The target is the type VI secretion system tube protein TssD, from unclassified Sorangiineae.

Target sequence: MSFEFYISIKGKSQKQFKPETKKAGRSEKHIPCIKFFMSSQVPVDANSGEAKGHRQHKPLIVTKEWGAASPQILQAHWTNEVLDEVVIDVVGRDKDGKREIVVEQIKLTDAVITSVERYSSASAKATVDTDVQHLEDIGFRFRKIEVENKEAGTATSDDWLTPGS

Starting minibinder: GYEEFLEKVDELIDELRDFVKENKDPSKEELAEFLEEQMEKFKDNDGKEYLEKAFKKILENSKDAKELAVRFRIFLSDILDAQ

The predicted pose of the binder on its target:
């Protein structure tokens, strides 16, 4: 089984960001993504080994090919636009491969794009194939994150204003 | 030094959270005044001017207290991660 990643972005200024797929059910607001990285940790005092300070979420990184939303992403980054929501769907298929299912959903509320790194496989030394990829890594910080495993029916959230909820 | 600066930034994030929780619908001006007062705790730190410059730009570009709080908190978090 392999997973597909889709994001949708709604900005306070730019509203719904343009879709980058024509896939049925995804063509109105979804952007396919290749890679997702999330990291959360509590700083630790090196001398005592005890926790110091609060849990910190590193920027959530999404990698995608350049597309229709790329100028909107750059604009949001350059203007520090607050994004009302960013929704990440982790989509798989059932055991028989017949149905698309959302296995996990991550929702960011009050997010800001804090980094955009754009690169091209024309400069990629590790790629031996002639397929050219134009990629961007997009870093999000947020006030609230919600994580739901839809398959198992489990969920959690963290809101800077009400930690641990 | 730099570690002292980072500790004060972490404390400022906590103070900002507490202010927003305790003052349920602060005006942008009320939040800005609070943040200016908190930044005085950096008076003996080389980073104070850096914080004030970023704060002024964020304040100017924010239309309400929510945008100011979200943007400034995120800016402070980026400072903590820069190491």
């Amino acid at each position: 089984m392999s997973f597909e990643f889709y994001i949708s972005i709604k900005g306070k200024s730019q509203k719904q960001f343009k879709p980058e797929t024509k896939k049925a059910g995804r063509s109105e607001k979804h952007i396919p993504c290749i890679k997702f990285f999330m990291s959360s940790q509590v700083p630790v005092d090196a001398n005592s080994g005890e926790a110091k300070g609060h849990r910190q979420h590193k920027p959530l990184i999404v990698t995608k090919e350049w597309g229709a939303a790329s100028p909107q992403i750059l604009q949001a980054h350059w203007t520090n636009e607050v994004l009302d929501e960013v929704v990440i769907d982790v989509v798989g298929r059932d055991k028989d491969g017949k149905r698309e299912i959302v296995v996990e959903q991550i929702k960011l509320t009050d997010a800001v794009i804090t980094s955009v790194e754009r690169y091209s496989s024309a400069s990629a030394k590790a790629t031996v194939d002639t397929d050219v990829q134009h990629l961007e890594d997009i870093g999000f910080r947020f006030r609230k994150i919600e994580v739901e495993n839809k398959e198992a029916g489990t969920a959690t959230s963290d809101d800077w204003l009400t930690p641990g909820s | 030094g730099y570690e002292e600066f980072l500790e004060k930034v972490d404390e400022l994030i906590d103070e900002l959270r507490d202010f927003v929780k305790e003052n349920k619908d602060p005006s942008k001006e009320e939040l800005a005044e609070f943040l200016e007062e908190q930044m005085e705790k950096f008076k003996d730190n080389d980073g104070k001017e850096y914080l004030e410059k970023a704060f002024k730009k964020i304040l100017e570009n924010s239309k309400d207290a929510k945008e100011l709080a979200v943007r400034f908190r995120i800016f402070l978090s980026d400072i903590l991660d820069a190491q």

Every structure here is computed, as is every verdict on whether binding rises, falls or holds; nothing is measured.

## Position 17

The binder's Arg17, in helix 1, rests against the target's Trp160 and Pro163. Does p.Arg17Ile improve binding over the starting design, our first template?

No, it is a large predicted regression. The mutant cannot be placed reliably on the target. Short, branched isoleucine may be unable to lie along those rings as arginine does.

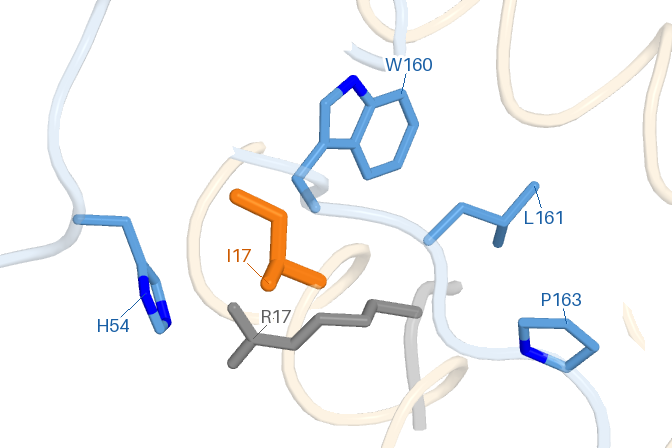
The p.Arg17Ile replacement (old side chain gray, new orange) beside target Trp160, Leu161 and Pro163 (blue). Each close-up shows one of several predicted models, with close polar atoms joined by dashes; some don't hold up in repeat predictions, and the text doesn't count them.

## Position 71

In helix 4, the binder's Arg71 hydrogen-bonds to the backbone of target Asn80 and lies against Asn80 and Val82. What do you predict p.Arg71Phe does to target engagement?

It probably weakens it. No dependable bound arrangement emerges. Phenylalanine cannot make the hydrogen bond, and its rigid ring may fit poorly against this loop.

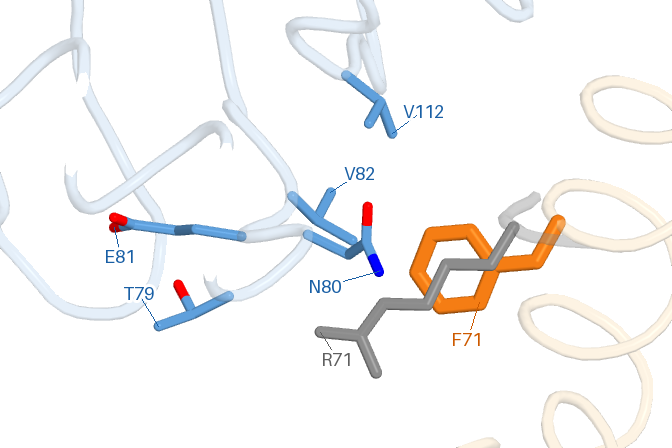
The p.Arg71Phe replacement near target Asn80 and Val82.

## Positions 74 and 80

In the binder's helix 4, Ile74 sits on target Val112 and Arg141, while Leu80 only grazes target Gln56. True or false: p.Ile74Met with p.Leu80Phe costs binding.

True, and the predicted loss is large. The mutant's position on the target is uncertain. Flexible methionine may fit the strands less snugly, or phenylalanine may crowd its neighbors; the effects cannot be separated.

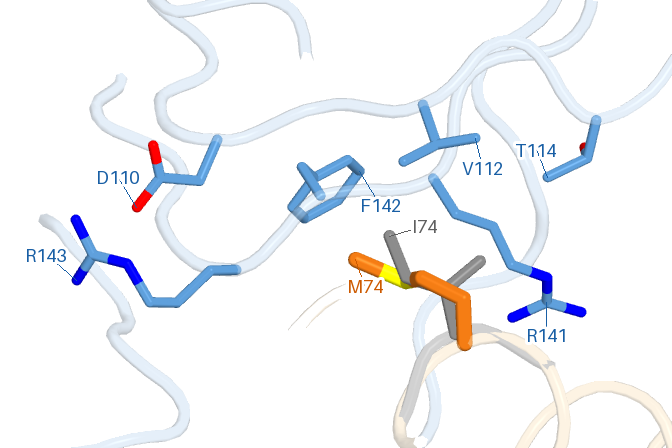
The p.Ile74Met replacement near target Val112 and Arg141.

## Positions 10 and 67

The binder's Asp10, in helix 1, brushes target Gly53 and Gln56. Its Glu67, in helix 4, touches target Lys12 and Val82 and forms a salt bridge with the lysine. How does p.Asp10Glu with p.Glu67Arg compare with the template in affinity?

It is predicted to fall far short. No convincing complex emerges. A positive charge facing target Lys12 is a plausible cause, though neither replacement is tested alone.

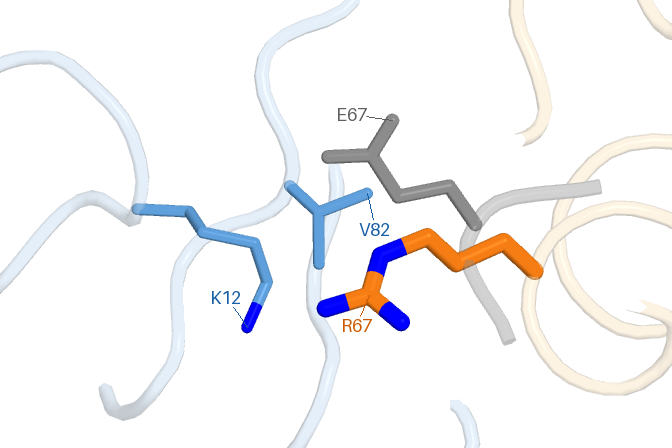
The p.Glu67Arg replacement near target Lys12 and Val82.

## Positions 20 and 66

The binder's Val20, in helix 1, contacts target Leu161, and its Lys66, in helix 4, forms a salt bridge with target Asp110. Would p.Val20Leu with p.Lys66Met outcompete the template?

Plausibly not; the predictions look evenly matched. Leu20 reaches target Trp160 as well as Leu161, while Met66 hardly meets Asp110. The binder's Asp64 loses its salt bridge to target Lys12, and its Arg73 loses a hydrogen bond to the target Phe142 backbone. Added packing may offset these losses, or they may matter little.

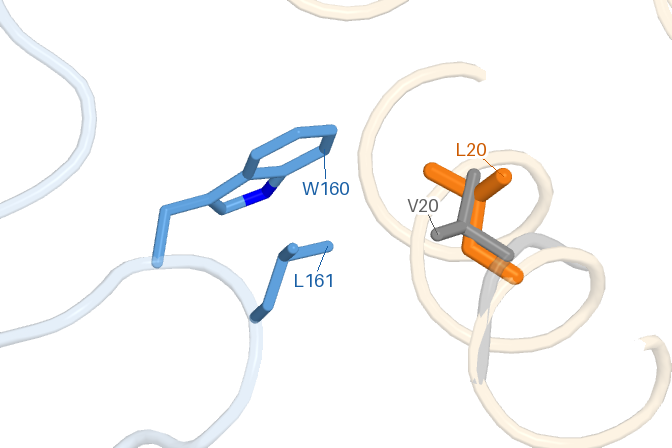
The p.Val20Leu replacement beside target Trp160 and Leu161.

## Positions 14 and 67

In helix 1, the binder's Asp14 touches and hydrogen-bonds to target His54; its Glu67 pairs with target Lys12. Where would you sort p.Asp14Ser with p.Glu67Leu: stronger, weaker or unchanged?

It is a much weaker predicted binder. With no trustworthy placement, the cause stays open, but removing both acidic groups may leave the target's histidine and lysine without good partners.

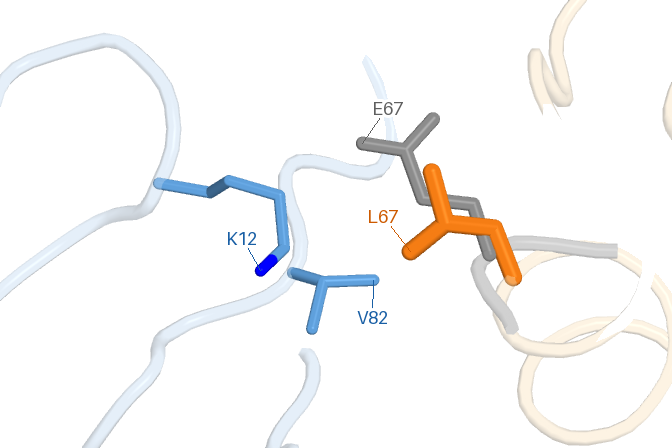
The p.Glu67Leu replacement near target Lys12 and Val82.

## Positions 64 and 80

The binder's loop residue Asp64 forms a salt bridge with target Lys12, and its Leu80 skims target Gln56. Is p.Asp64Asn with p.Leu80Tyr an improvement?

No, it is a predicted regression. The binding mode is unresolved. Asparagine gives up the charge, but that bridge has already vanished once without apparent cost, so tyrosine's bulk may be the problem.

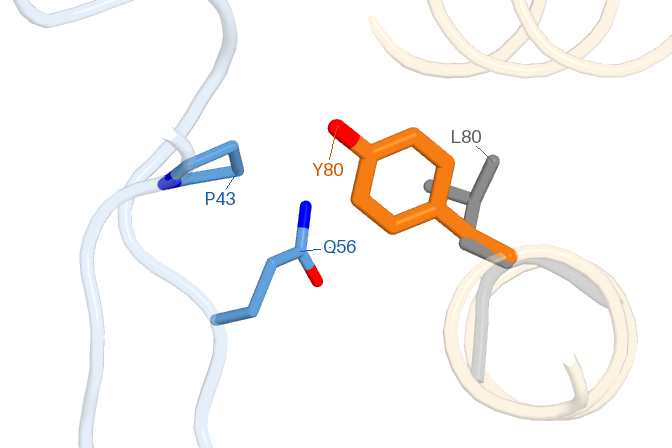
The p.Leu80Tyr replacement near target Pro43 and Gln56.

## Position 66

The binder's Lys66 pairs with target Asp110. What consequence do you expect from p.Lys66Gly?

Engagement probably does not change. Glycine makes no lasting target contact, and binder Asp64 and Arg73 lose the same bonds as in the Met66 mutant. These polar links seem dispensable, perhaps because water competes for them.

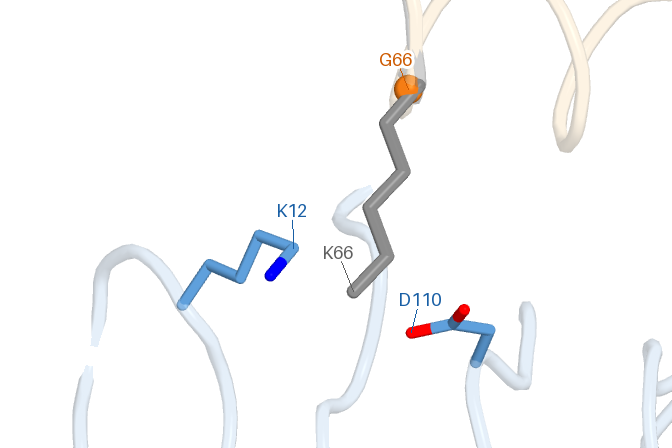
The p.Lys66Gly replacement near target Lys12 and Asp110.

## Positions 17 and 80

The binder's Arg17 lies on target Trp160 and Pro163, and its Leu80 sits at the edge of target Gln56. True or false: p.Arg17Lys with p.Leu80Met sacrifices binding.

True, binding is predicted to drop. The mutant finds no well-defined seat. Lysine keeps the charge but, like isoleucine, lacks arginine's flat guanidinium group, which may suit the target's rings. Methionine could also contribute.

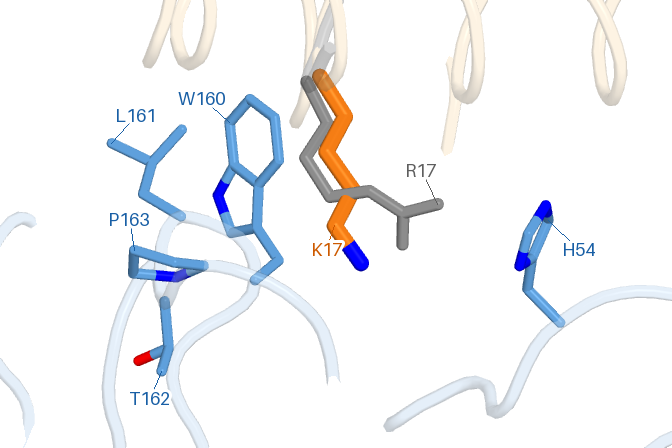
The p.Arg17Lys replacement near target Trp160, Leu161 and Pro163.

## Position 77

The binder's Ser77, in helix 4, touches target Arg141. How does p.Ser77Leu compare with the template?

It outperforms it in predicted affinity and becomes the new template. Leu77 meets the same arginine, probably covering more of its hydrocarbon stem. Leucine also favors a helix more than serine does.

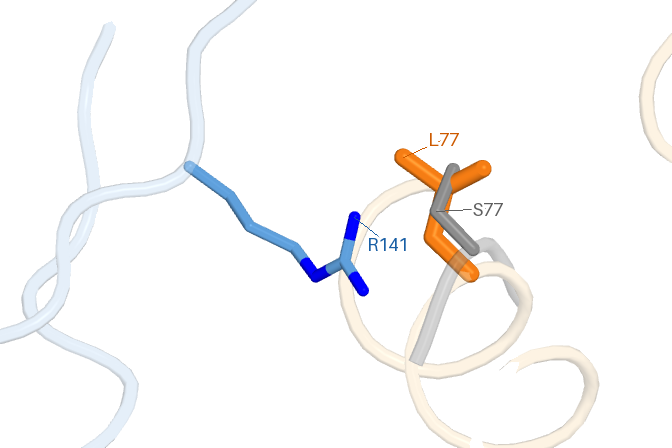
The p.Ser77Leu replacement beside target Arg141.

## Positions 66 and 73

The binder's Lys66 pairs with target Asp110. Further along helix 4, its Arg73 rests on target Trp160 and hydrogen-bonds to the target Phe142 backbone. Would p.Lys66Tyr with p.Arg73Tyr outcompete the template?

Yes, the prediction is that it would, and both replacements carry forward. Tyr66 lies against target Asp110 and hydrogen-bonds to it and to Arg143. Tyr73 stays on Trp160 without the backbone bond. Binder Asp64 and Glu67 lose their salt bridges to target Lys12. Broad aromatic surfaces may outweigh these losses, though neither tyrosine can take sole credit.

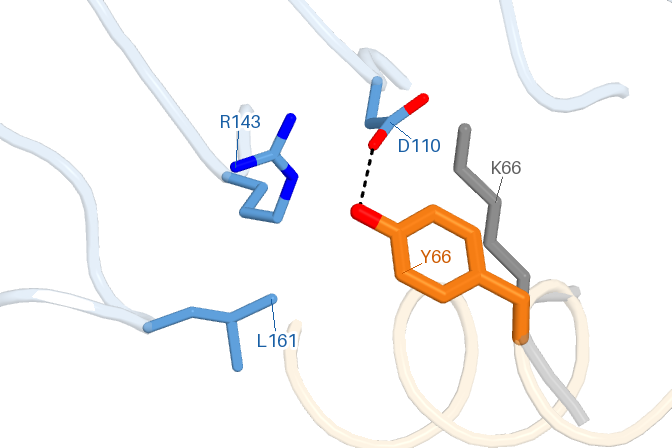
The p.Lys66Tyr replacement near target Asp110 and Arg143.

## Positions 21 and 74

In this template, the binder's Lys21, in helix 1, touches target Leu161, and its Ile74 sits on target Val112 and Arg141. Is p.Lys21Arg with p.Ile74Ala stronger, weaker or unchanged?

It is predicted to be much weaker. Arg21 hydrogen-bonds to the target Trp160 backbone and touches Leu161 and Pro163, but Ala74 no longer reaches Val112. Binder Ile13 also leaves target Trp160, and binder Asp14 stops leaning on target His54. The lost packing may outweigh the new contacts.

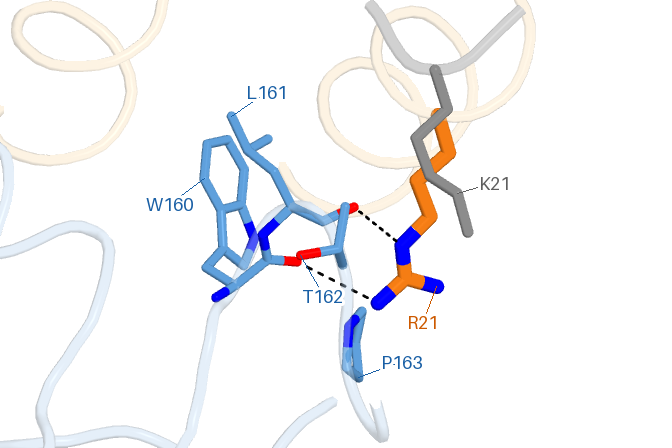
The p.Lys21Arg replacement near target Trp160, Leu161 and Pro163.

## Position 74

The binder's Ile74 spans target Val112 and Arg141. Does p.Ile74Ala by itself improve on the template?

No, the predicted regression is large. Alanine keeps Arg141 but loses Val112, probably leaving a gap over the strands. This replacement is enough to account for the previous mutant's decline.

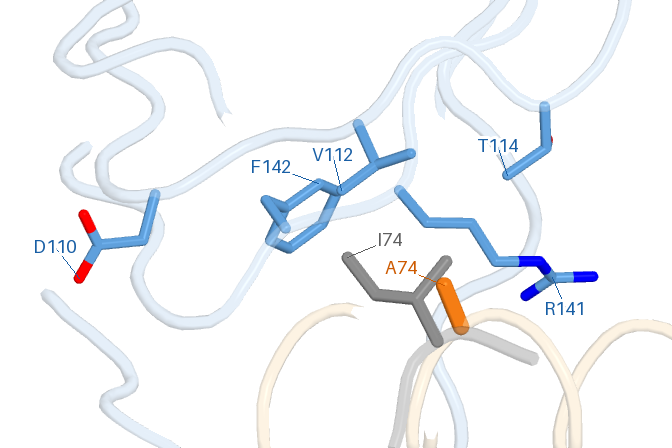
The p.Ile74Ala replacement near target Val112 and Arg141.

## Position 10

The binder's Asp10 makes only glancing contact with target Gly53, His54 and Gln56. What do you predict for p.Asp10Gln?

Probably no change in engagement, so the template stays. Gln10 hydrogen-bonds to target Gln56, but a bond at the rim may merely replace one with water.

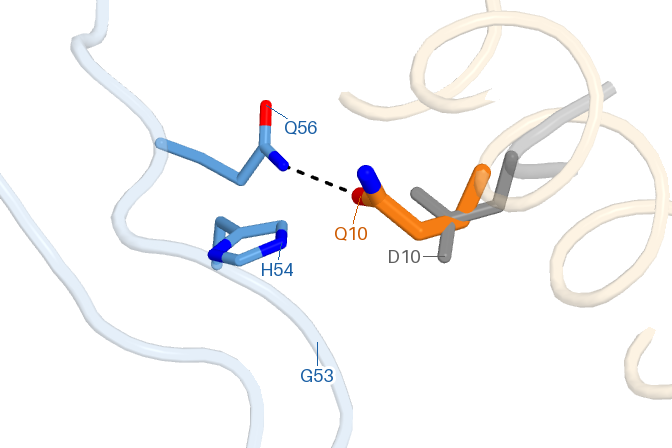
The p.Asp10Gln replacement near target Gly53, His54 and Gln56.

## Position 24

The binder's loop residue Lys24 has no stable target contact. True or false: p.Lys24Arg costs binding.

False; predicted binding is retained, and the template stays. Arg24 also remains clear of the target, which may explain the tolerance. Binder Asp14 stops packing against target His54 without evident penalty.

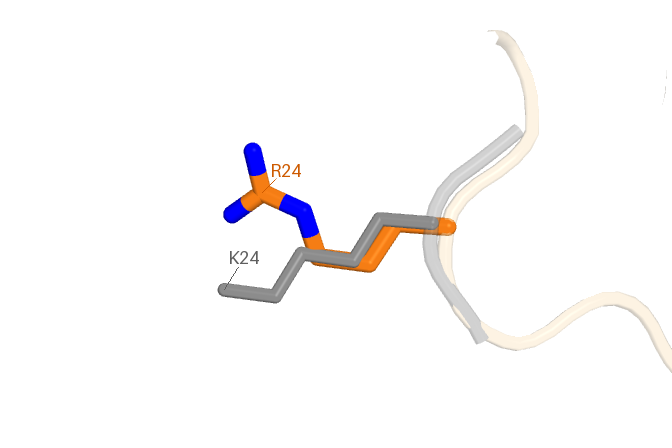
The p.Lys24Arg replacement, with no target residue near enough to draw.

## Positions 21 and 71

The binder's Lys21 touches target Leu161, and its Arg71 engages target Asn80 and Val82. How does p.Lys21Arg with p.Arg71Leu measure up?

It closely matches the template in predicted affinity and is not kept. Arg21 adds a hydrogen bond to the target Leu161 backbone. Leu71 gives up Asn80 but keeps Val82, which binder Glu67 now touches too. Gains may balance losses, and phenylalanine's earlier trouble at 71 may reflect shape more than the missing hydrogen bond.

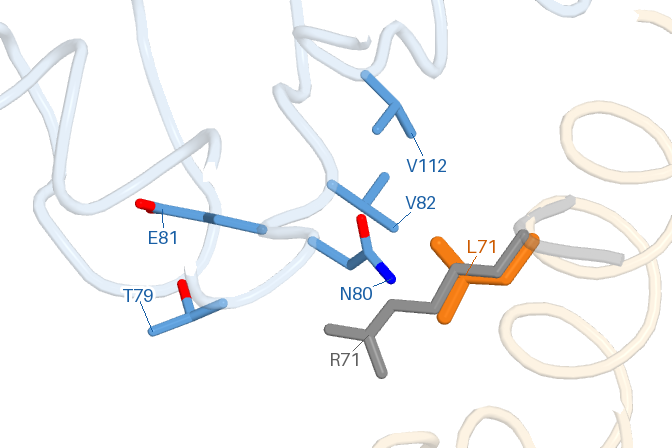
The p.Arg71Leu replacement near target Asn80 and Val82.

## Positions 24 and 61

Neither the binder's Lys24 nor its Asn61, in helix 3, stays in touch with the target. Would p.Lys24Arg with p.Asn61Gln outcompete the template?

Yes, it is expected to, and it becomes the template. Arg24 remains apart, while the longer Gln61 reaches target Asn80, packing against it and hydrogen-bonding. Binder Glu67 regains contact with target Lys12, and binder Lys21 leaves target Leu161. Since p.Lys24Arg alone was neutral, glutamine is the likely source of the gain.

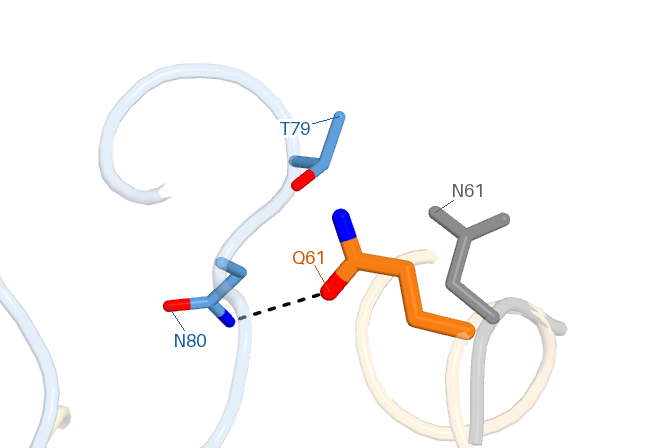
The p.Asn61Gln replacement near target Thr79 and Asn80.

## Positions 7 and 73

The binder's Glu7, in helix 1, makes no regular target contact, and its Tyr73 rests on target Trp160. Would you class p.Glu7Asp with p.Tyr73His as stronger, weaker or unchanged?

It is a far weaker predicted binder. Asp7 stays away from the target, His73 touches and hydrogen-bonds to Trp160, and binder Glu67 loses target Lys12. The contacts do not readily explain so large a drop. Histidine may cover tryptophan less well than the longer tyrosine or arginine, or aspartate may destabilize helix 1.

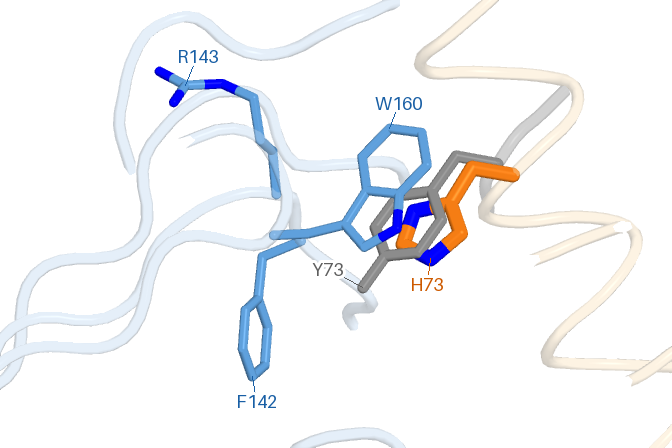
The p.Tyr73His replacement near target Phe142, Arg143 and Trp160.

## What the predictions favor

The best design carries p.Lys24Arg, p.Asn61Gln, p.Lys66Tyr, p.Arg73Tyr and p.Ser77Leu. It is predicted to bind far better than the start, with a confidently modelled interface.

Final sequence: GYEEFLEKVDELIDELRDFVKENRDPSKEELAEFLEEQMEKFKDNDGKEYLEKAFKKILEQSKDAYELAVRFYIFLLDILDAQ

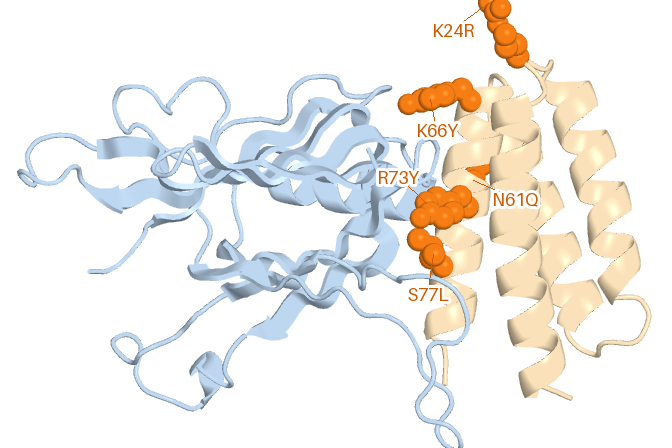
The final complex, with the target pale blue, the binder pale orange and side chains that differ from the start as orange spheres.

The predictions favor generous cover for the target's Trp160–Pro163 loop, supplied by binder Ile13, Leu16, Arg17, Val20 and Tyr73. Arginine is preferred at 17, and tyrosine at 73 does well alongside Tyr66, which hydrogen-bonds to target Asp110.

On the target's strands, they favor hydrophobic bulk: binder Ile74 over Val112, and Leu77 against Arg141. Binder Asp78 and Asp81, never varied, supply salt bridges to target Arg141, with Asp81 also reaching Lys58. Near target Asn80, they favor a polar side chain with enough reach, glutamine, at binder position 61, beside the retained Arg71.

The clearest binder replacements to avoid are alanine at 74, isoleucine at 17 and phenylalanine at 71. Replacing Glu67, Leu80 or Tyr73 also looks risky, although that evidence comes only from paired replacements. An added hydrogen bond does not reliably raise predicted binding here, and several salt bridges appear expendable, so close packing is the first thing to preserve.